# Nanobody design against the Acetobacter CI repressor

The target is the CI repressor from Acetobacter, possibly just one domain of it, and the binder is a 121-residue nanobody (VHH).

Target sequence: MKTVHEIIAEMGGTRKAARLLSLPPSTVQSWKAKGRIPAERVLEIEAASGIDRACLRPDLFGDEQKVNEGIAA

Starting nanobody: QVQLVESGGGLVQAGGSLRLSCAASGRTDSITTSGWFRQAPGKEREFVAVVDASGDDTDYAHSVKGRFTISRDNAKNTVYLQMNSLKPEDTAVYYCAVSILTSSGRYKLYWGQGTQVTVSS

Folding the sequences together gives this model.
């Protein structure tokens, strides 16, 4: 799984990522400090960077059960 | 494994309010993130709101920010979505979801069966 630092580096660093998203660099820096991309920004970042939403937030978009059959296996 | 029991959906007039509940049971000590997603007919499922295990770190979709509030009661392993100022475009099946970090370091997403919310004008 990619860390927030790795994600931001793929976008060209904090200042470039902030420019791509039209955000202050301090906002992007706060994501790196927190270690988590805000869920509301995931689709924006996917659109701006091409990084899959499942890589950005695997806890929200990662491995999923498509059907409610066999919760335990 | 974890089981999710959703409640609180229904029919409401525009401008009204509903409160959704999602009670988790089973392996709840490994839940890292709890949230709500929704799916309107003919649309992809979309993110609505999420809260971390502590209850302190919340996020909302732009379309619901200021109107919906997610919260959790860790003693009851229950997550709530307070929906105010409801609009017809909020009509959807709302799904509770939890994310569990497994011992292998992978996240597993568990979903409820969904609860219908219908907002009439």
């Amino acid at each position: 799984m990619k860390t927030v630092h790795e994600i931001i580096a793929e976008m060209g660093g904090t200042r470039k990522a902030a420019r791509l998203l039209s955000l202050p660099p301090s906002t992007v820096q706060s994501w790196k400090a927190k270690g988590r991309i805000p869920a509301e920004r995931v689709l924006e970042i996917e659109a701006a960077s091409g990084i899959d939403r499942a890589c950005l937030r695997p806890d929200l978009f990662g491995d999923e059960q498509k059907v409610n059959e066999g919760i335990a296996a | 494994q974890v089981q999710l029991v959703e409640s609180g959906g229904g029919l409401v007039q525009a401008g009204g309010s509903l409160r959704l509940s999602c009670a988790a049971s089973g392996r709840t000590d490994s839940i890292t993130t709890s949230g709500w997603f929704r799916q309107a007919p003919g649309k992809e499922r979309e993110f609505v709101a999420v809260v971390d295990a502590s209850g302190d770190d919340t996020d909302y979709a732009h379309s619901v920010k200021g109107r919906f509030t997610i919260s959790r009661d860790n003693a009851k392993n229950t997550v709530y979505l307070q929906m105010n100022s409801l609009k017809p475009e909020d009509t959807a099946v709302y799904y509770c979801a939890v994310s569990i970090l497994t011992s292998s370091g992978r996240y597993k997403l568990y979903w409820g069966q969904g609860t219908q919310v219908t907002v009439s004008s």

The site comprises target residues K34, A39, E40, R53 and P58 to F61 in helices, and M1, R36 to P38, R57, G62 and D63 in loops. Numbering is sequential along each chain, not by an antibody scheme.

All structures and outcomes here come from computation, not experiment. Each variant is built on and compared with the incumbent, the best design so far. Mutations always refer to the nanobody.

## 1. A53S, I100V, T102D

A53S lies in CDR2, and I100V and T102D in CDR3. The starting design has no reliable placement on the target, so the old residues have no assignable contacts. The variant ranks about level with it and is not kept. It cannot be placed reliably either, which leaves little to learn about these positions.

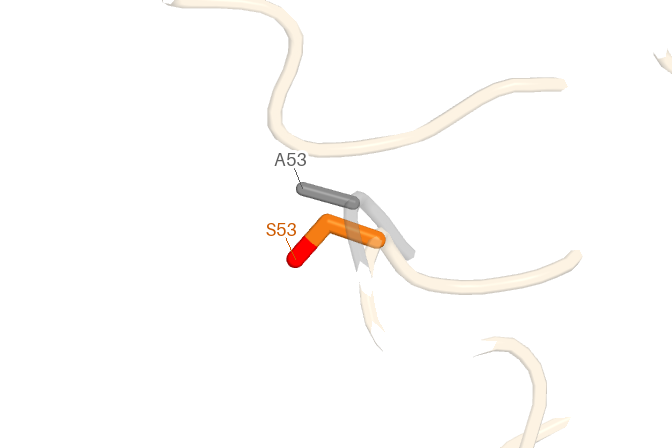
A53S, with no target residue close enough to draw; close-ups show old side chains in gray, new ones in orange and target residues in blue. Here and below, any dashes link polar atoms that lie close in one sampled model; some don't hold up in repeat predictions, and the text doesn't count them.

## 2. V50A

This mutation trims V50 in CDR2, which likewise has no known partner. Predicted binding is far stronger, and the variant becomes the incumbent. The complex now has a well-defined pose, with A50 against target L60. The branched valine probably takes up room that this leucine needs, whereas alanine offers a nonpolar surface without crowding it.

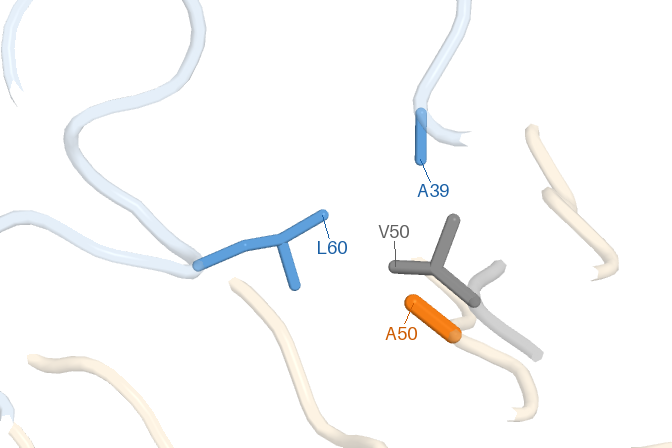
V50A with target A39 and L60.

## 3. D59S

Binder D59 in CDR2 forms salt bridges with target R36 and R57, rests against A39 and hydrogen-bonds to its backbone, and sits near the like charge of E40. Replacing it with serine is predicted to weaken binding. S59 only grazes target A39 and E40, the pose moves, and binder W111 loses contact with target E64. Pairing with the arginines appears to be worth more than relief from the nearby acid.

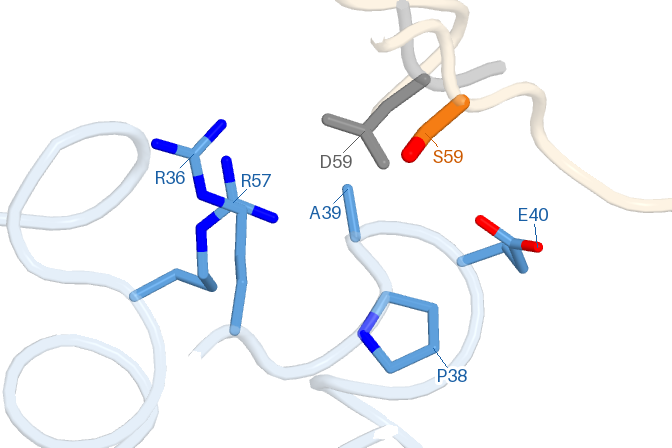
D59S with target R36, P38, A39, E40 and R57.

## 4. D59N

Asparagine keeps the shape of binder D59, the partner of target R36, R57 and A39, but removes its charge. The variant scores below the incumbent. N59 lies against target P38 and A39 without the salt bridges or the backbone hydrogen bond. In the shifted pose, target L60 gains binder T33 as a neighbour but loses F47, and binder W111 leaves target E64. Since a close neutral mimic falls short, the negative charge itself probably matters.

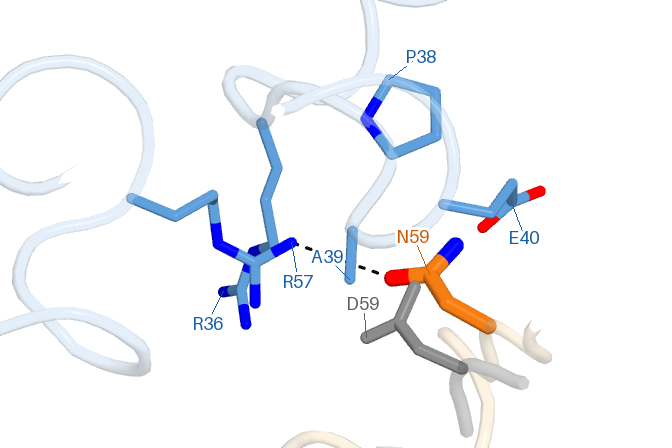
D59N with target R36, P38, A39, E40 and R57.

## 5. T33F, Y107H, L109F

Binder T33 in CDR1 touches and hydrogen-bonds to target D59. In CDR3, Y107 lies against target M1, P58 and D59, and L109 against L60. With all three replaced, the variant ranks far lower and has no dependable pose. Phenylalanine cannot make the threonine's hydrogen bond and histidine offers less surface than tyrosine, but no single mutation can be blamed.

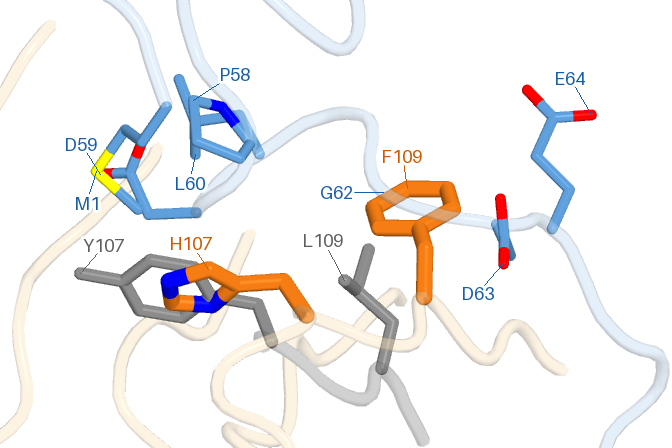
L109F and Y107H with target M1, P58, D59, L60 and G62 to E64.

## 6. T33N

Here binder T33, which hydrogen-bonds to target D59 and fits against it, becomes another small polar residue. The variant comes out behind in the prediction. N33 keeps the hydrogen bond but loses the close packing, suggesting that threonine's compact, branched shape contributes too. Binder D59 also moves away from the like charge of target E40, evidently without making up the loss.

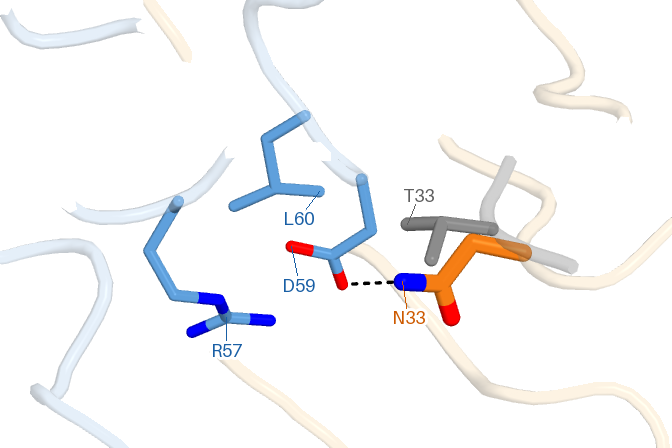
T33N with target R57, D59 and L60.

## 7. S99T

Binder S99 in CDR3 sits against target D59 and hydrogen-bonds to its backbone. Threonine adds a methyl group, and predicted binding is weaker. T99 keeps both interactions, but the pose shifts: binder T33 loses its packing with target D59, and binder H62 and D59 draw away from target E40. The space may be so tight that even a methyl displaces the nanobody.

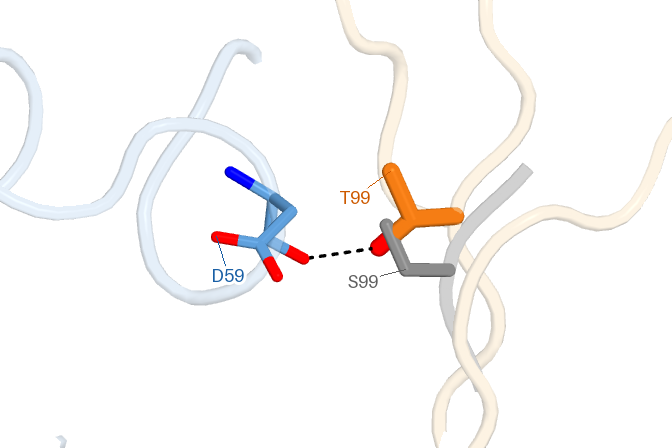
S99T with target D59.

## 8. D59R, S99E

D59R reverses the binder charge facing target R36 and R57, while S99E replaces the serine bonded to the backbone of target D59. The variant scores far below the incumbent, and its position on the target becomes uncertain. In the incumbent's pose, the mutations would put an arginine among arginines and an acid beside an acid, so repulsion from either is plausible.

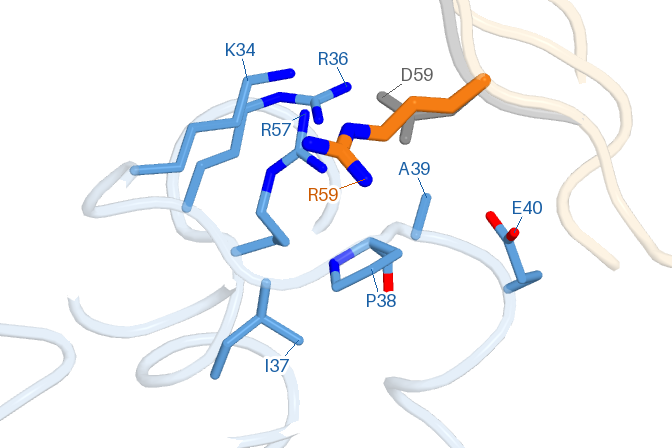
D59R overlaid on the incumbent's pose, with target K34, R36 to E40 and R57.

## 9. D57E, K108W

Binder D57 in CDR2 makes a salt bridge with target K34 and leans on R36, while K108 in CDR3 only brushes target D63. Together these mutations are predicted to weaken binding greatly, and no trustworthy pose emerges. The old contacts do not readily explain this, as glutamate keeps the charge and the lysine does little. Either the longer acid or the bulky tryptophan could fit poorly.

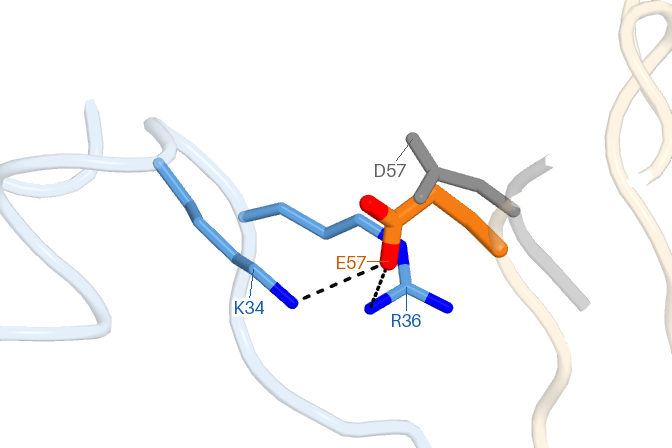
D57E with target K34 and R36.

## 10. D57Y, S99V, K108Y

These mutations replace binder D57, paired with target K34; S99, bonded to the backbone of target D59; and K108, at the fringe of target D63. The variant ranks lower. The nanobody settles differently, with V99 against target L43 and E44, Y108 against S22, and Y57 lacking a consistent partner. Binder T33 leaves target D59, and binder D59 loses its bond to the backbone of target A39. The new contacts seem a poor exchange for the polar ones that locate the original pose.

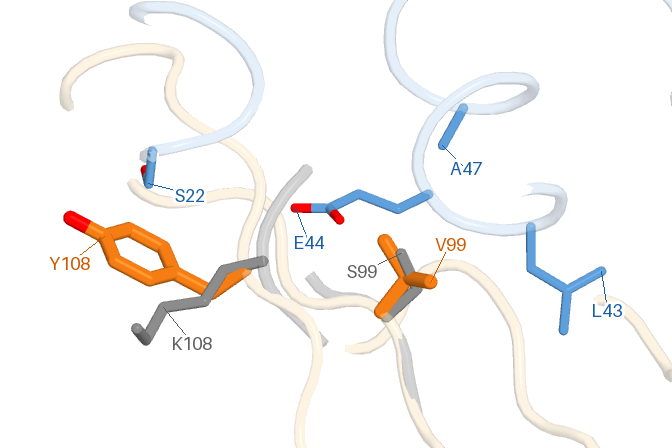
S99V and K108Y with target S22, L43, E44 and A47, with the incumbent overlaid on the new pose.

## 11. A50D, D57G, S99M

Binder A50 touches target L60, D57 pairs with target K34, and S99 bonds to the backbone of target D59. Changing all three leaves the variant far behind in the prediction, with no credible placement. Each mutation could contribute, by setting a charge against a leucine, deleting a salt bridge or replacing a small hydroxyl side chain with a long nonpolar one.

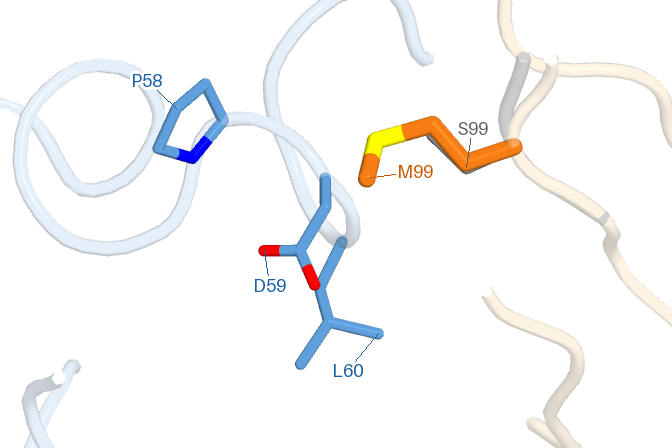
S99M overlaid on the incumbent's pose, with target P58, D59 and L60.

## 12. T33Y, K108L

Tyrosine replaces binder T33, the hydrogen-bond partner of target D59, and leucine replaces K108, which scarcely reaches target D63. Predicted binding is much weaker, and the pose is unresolved. Both variants with an aromatic ring at binder position 33 behave this way, which suggests limited room, although both carry other mutations.

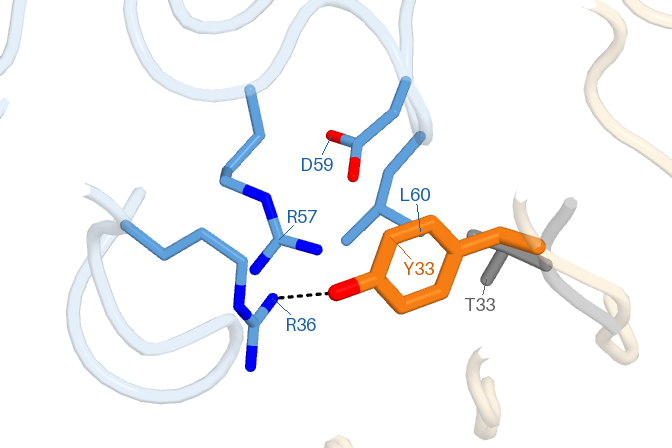
T33Y with target R36, R57, D59 and L60.

## 13. D59E, G105D, L109R

D59E lengthens the binder acid that pairs with target R36 and R57. In CDR3, G105 lightly touches target M1, and L109 rests on L60. The variant ranks higher and becomes the incumbent.

Binder E59 keeps the salt bridges and the bond to the A39 backbone, adds packing against target R36, and no longer lies close to target E40. Binder H62 also leaves E40, while D105 sits against target M1. R109 runs along target L60, F61, G62 and E64, hydrogen-bonding to the L60 backbone and forming a salt bridge with E64. Arginine probably suits this acidic stretch because its stem can pack as leucine does while its tip reaches polar partners. The gain cannot be assigned to any one mutation, however.

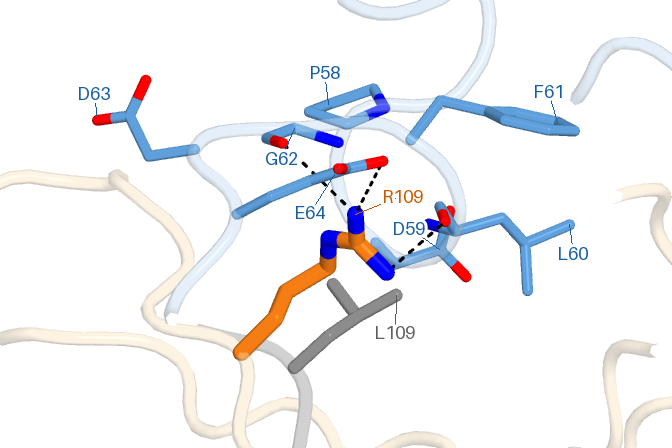
L109R with target P58 to E64.

## 14. E59D, R109I

Binder E59, paired with target R36 and R57, returns to aspartate. R109, which bonds to the target's L60 backbone and E64, becomes isoleucine. The pair is predicted to weaken binding. Binder D59 keeps the salt bridges, but I109 merely skims target P58 to G62. The pose moves, bringing binder D57 against target R36 and breaking a salt bridge between binder R106 and target D63. Losing R109's polar interactions is the likelier cause, though the shorter acid may contribute.

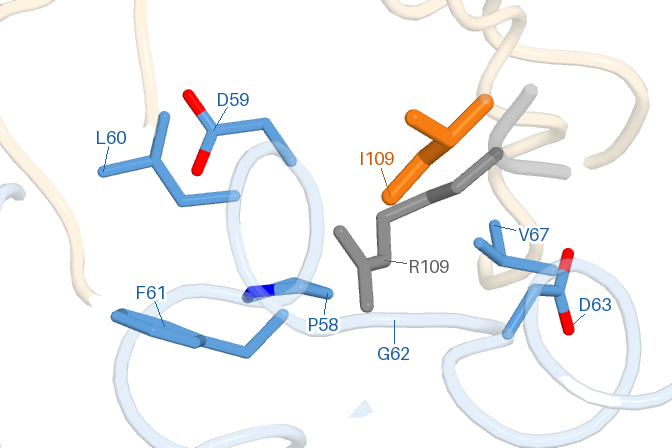
R109I with target P58 to D63 and V67.

## 15. I100V, K108Q

Both mutations are in CDR3, where I100 has no persistent target contact and K108 only grazes target Q65. The variant scores above the incumbent and replaces it. Neither new residue touches the target consistently, but other contacts rearrange. Binder R109 switches its salt bridge from target E64 to D63, R106 gives up its own with D63, and W111 gains a hydrogen bond to D63. The benefit is probably indirect, perhaps through the shape of the loop, and may come from either mutation.

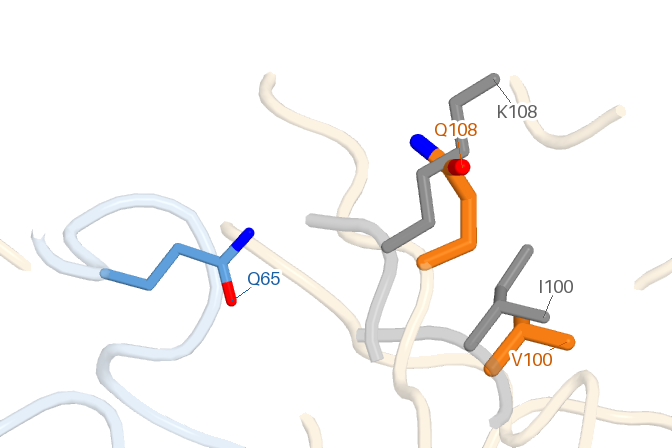
K108Q and I100V with target Q65.

## 16. A50F, R109I

Binder A50 now touches target L60 only lightly, while R109 bonds to the backbone of target D59 and L60 and pairs with D63. With phenylalanine and isoleucine in their places, the variant ranks far lower and cannot be placed with confidence. Isoleucine cannot make arginine's side-chain bonds, and a ring probably crowds a spot where even valine seems too large.

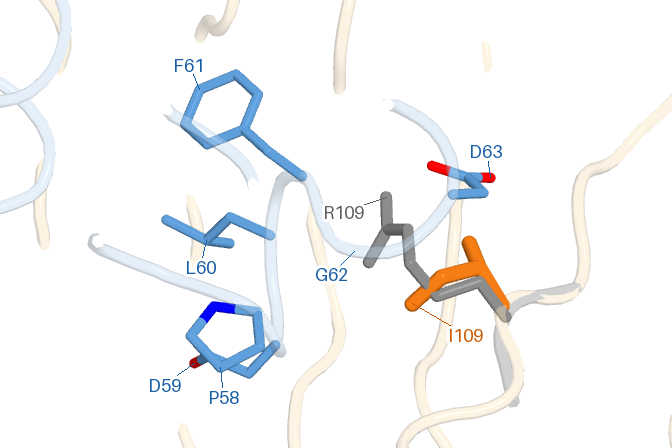
R109I overlaid on the incumbent's pose, with target P58 to D63.

## 17. S99K, D105E, R106W

Binder S99 bonds to the backbone of target D59, while D105 and R106 make only glancing contact with target M1. Predicted binding is far weaker after these mutations, and the pose is no longer well defined. Lysine might seem a match for target D59, but may be too long for the serine's space. The other two mutations could also be responsible.

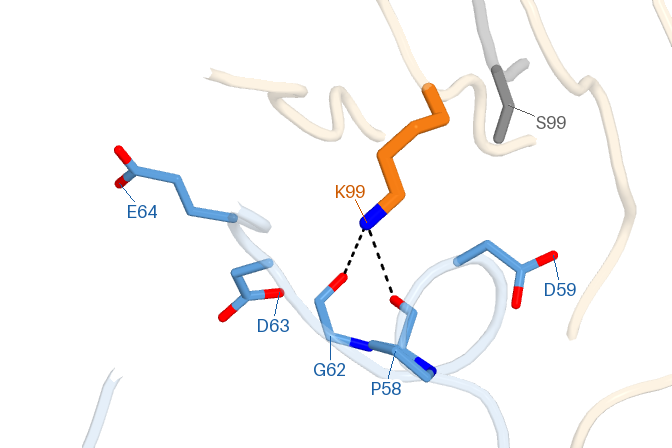
S99K with target P58, D59 and G62 to E64.

## The best design and what the target favors

The best design is variant 15, which carries V50A, D59E, I100V, G105D, K108Q and L109R. It ranks far above the start and has a confidently predicted interface.

Final sequence: QVQLVESGGGLVQAGGSLRLSCAASGRTDSITTSGWFRQAPGKEREFVAAVDASGDDTEYAHSVKGRFTISRDNAKNTVYLQMNSLKPEDTAVYYCAVSVLTSSDRYQRYWGQGTQVTVSS

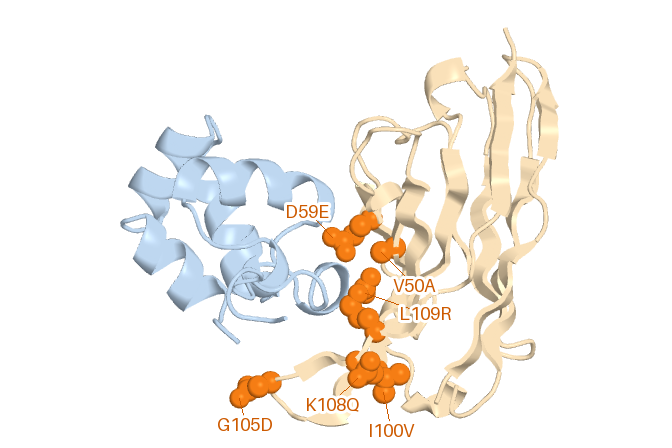
The final complex, with the target in pale blue, the nanobody in pale orange and side chains that differ from the start as orange spheres.

The predictions favor acids facing the target's basic patch. Binder E59 pairs with target R36 and R57, and binder D57 with target K34 and R36. The evidence is clearest at binder position 59, where neutral replacements rank lower on their own. Nearby, framework K65 pairs with target E40.

Target L60 favors a nonpolar surround with enough room, supplied by framework F37 and F47 and a small alanine at binder position 50. Target D59 is best met by the compact hydroxyl residues T33 and S99, where even conservative changes rank lower, with binder Y107 lying across target M1, P58 and D59. At binder position 109, the top designs have arginine, which in the final model bonds to the target backbone and joins W111 in engaging target D63.

The predictions argue against added bulk at binder positions 33, 50 and 99, loss of negative charge at 57 or 59, and a purely nonpolar side chain at 109, although several of these lessons rest on combined mutations.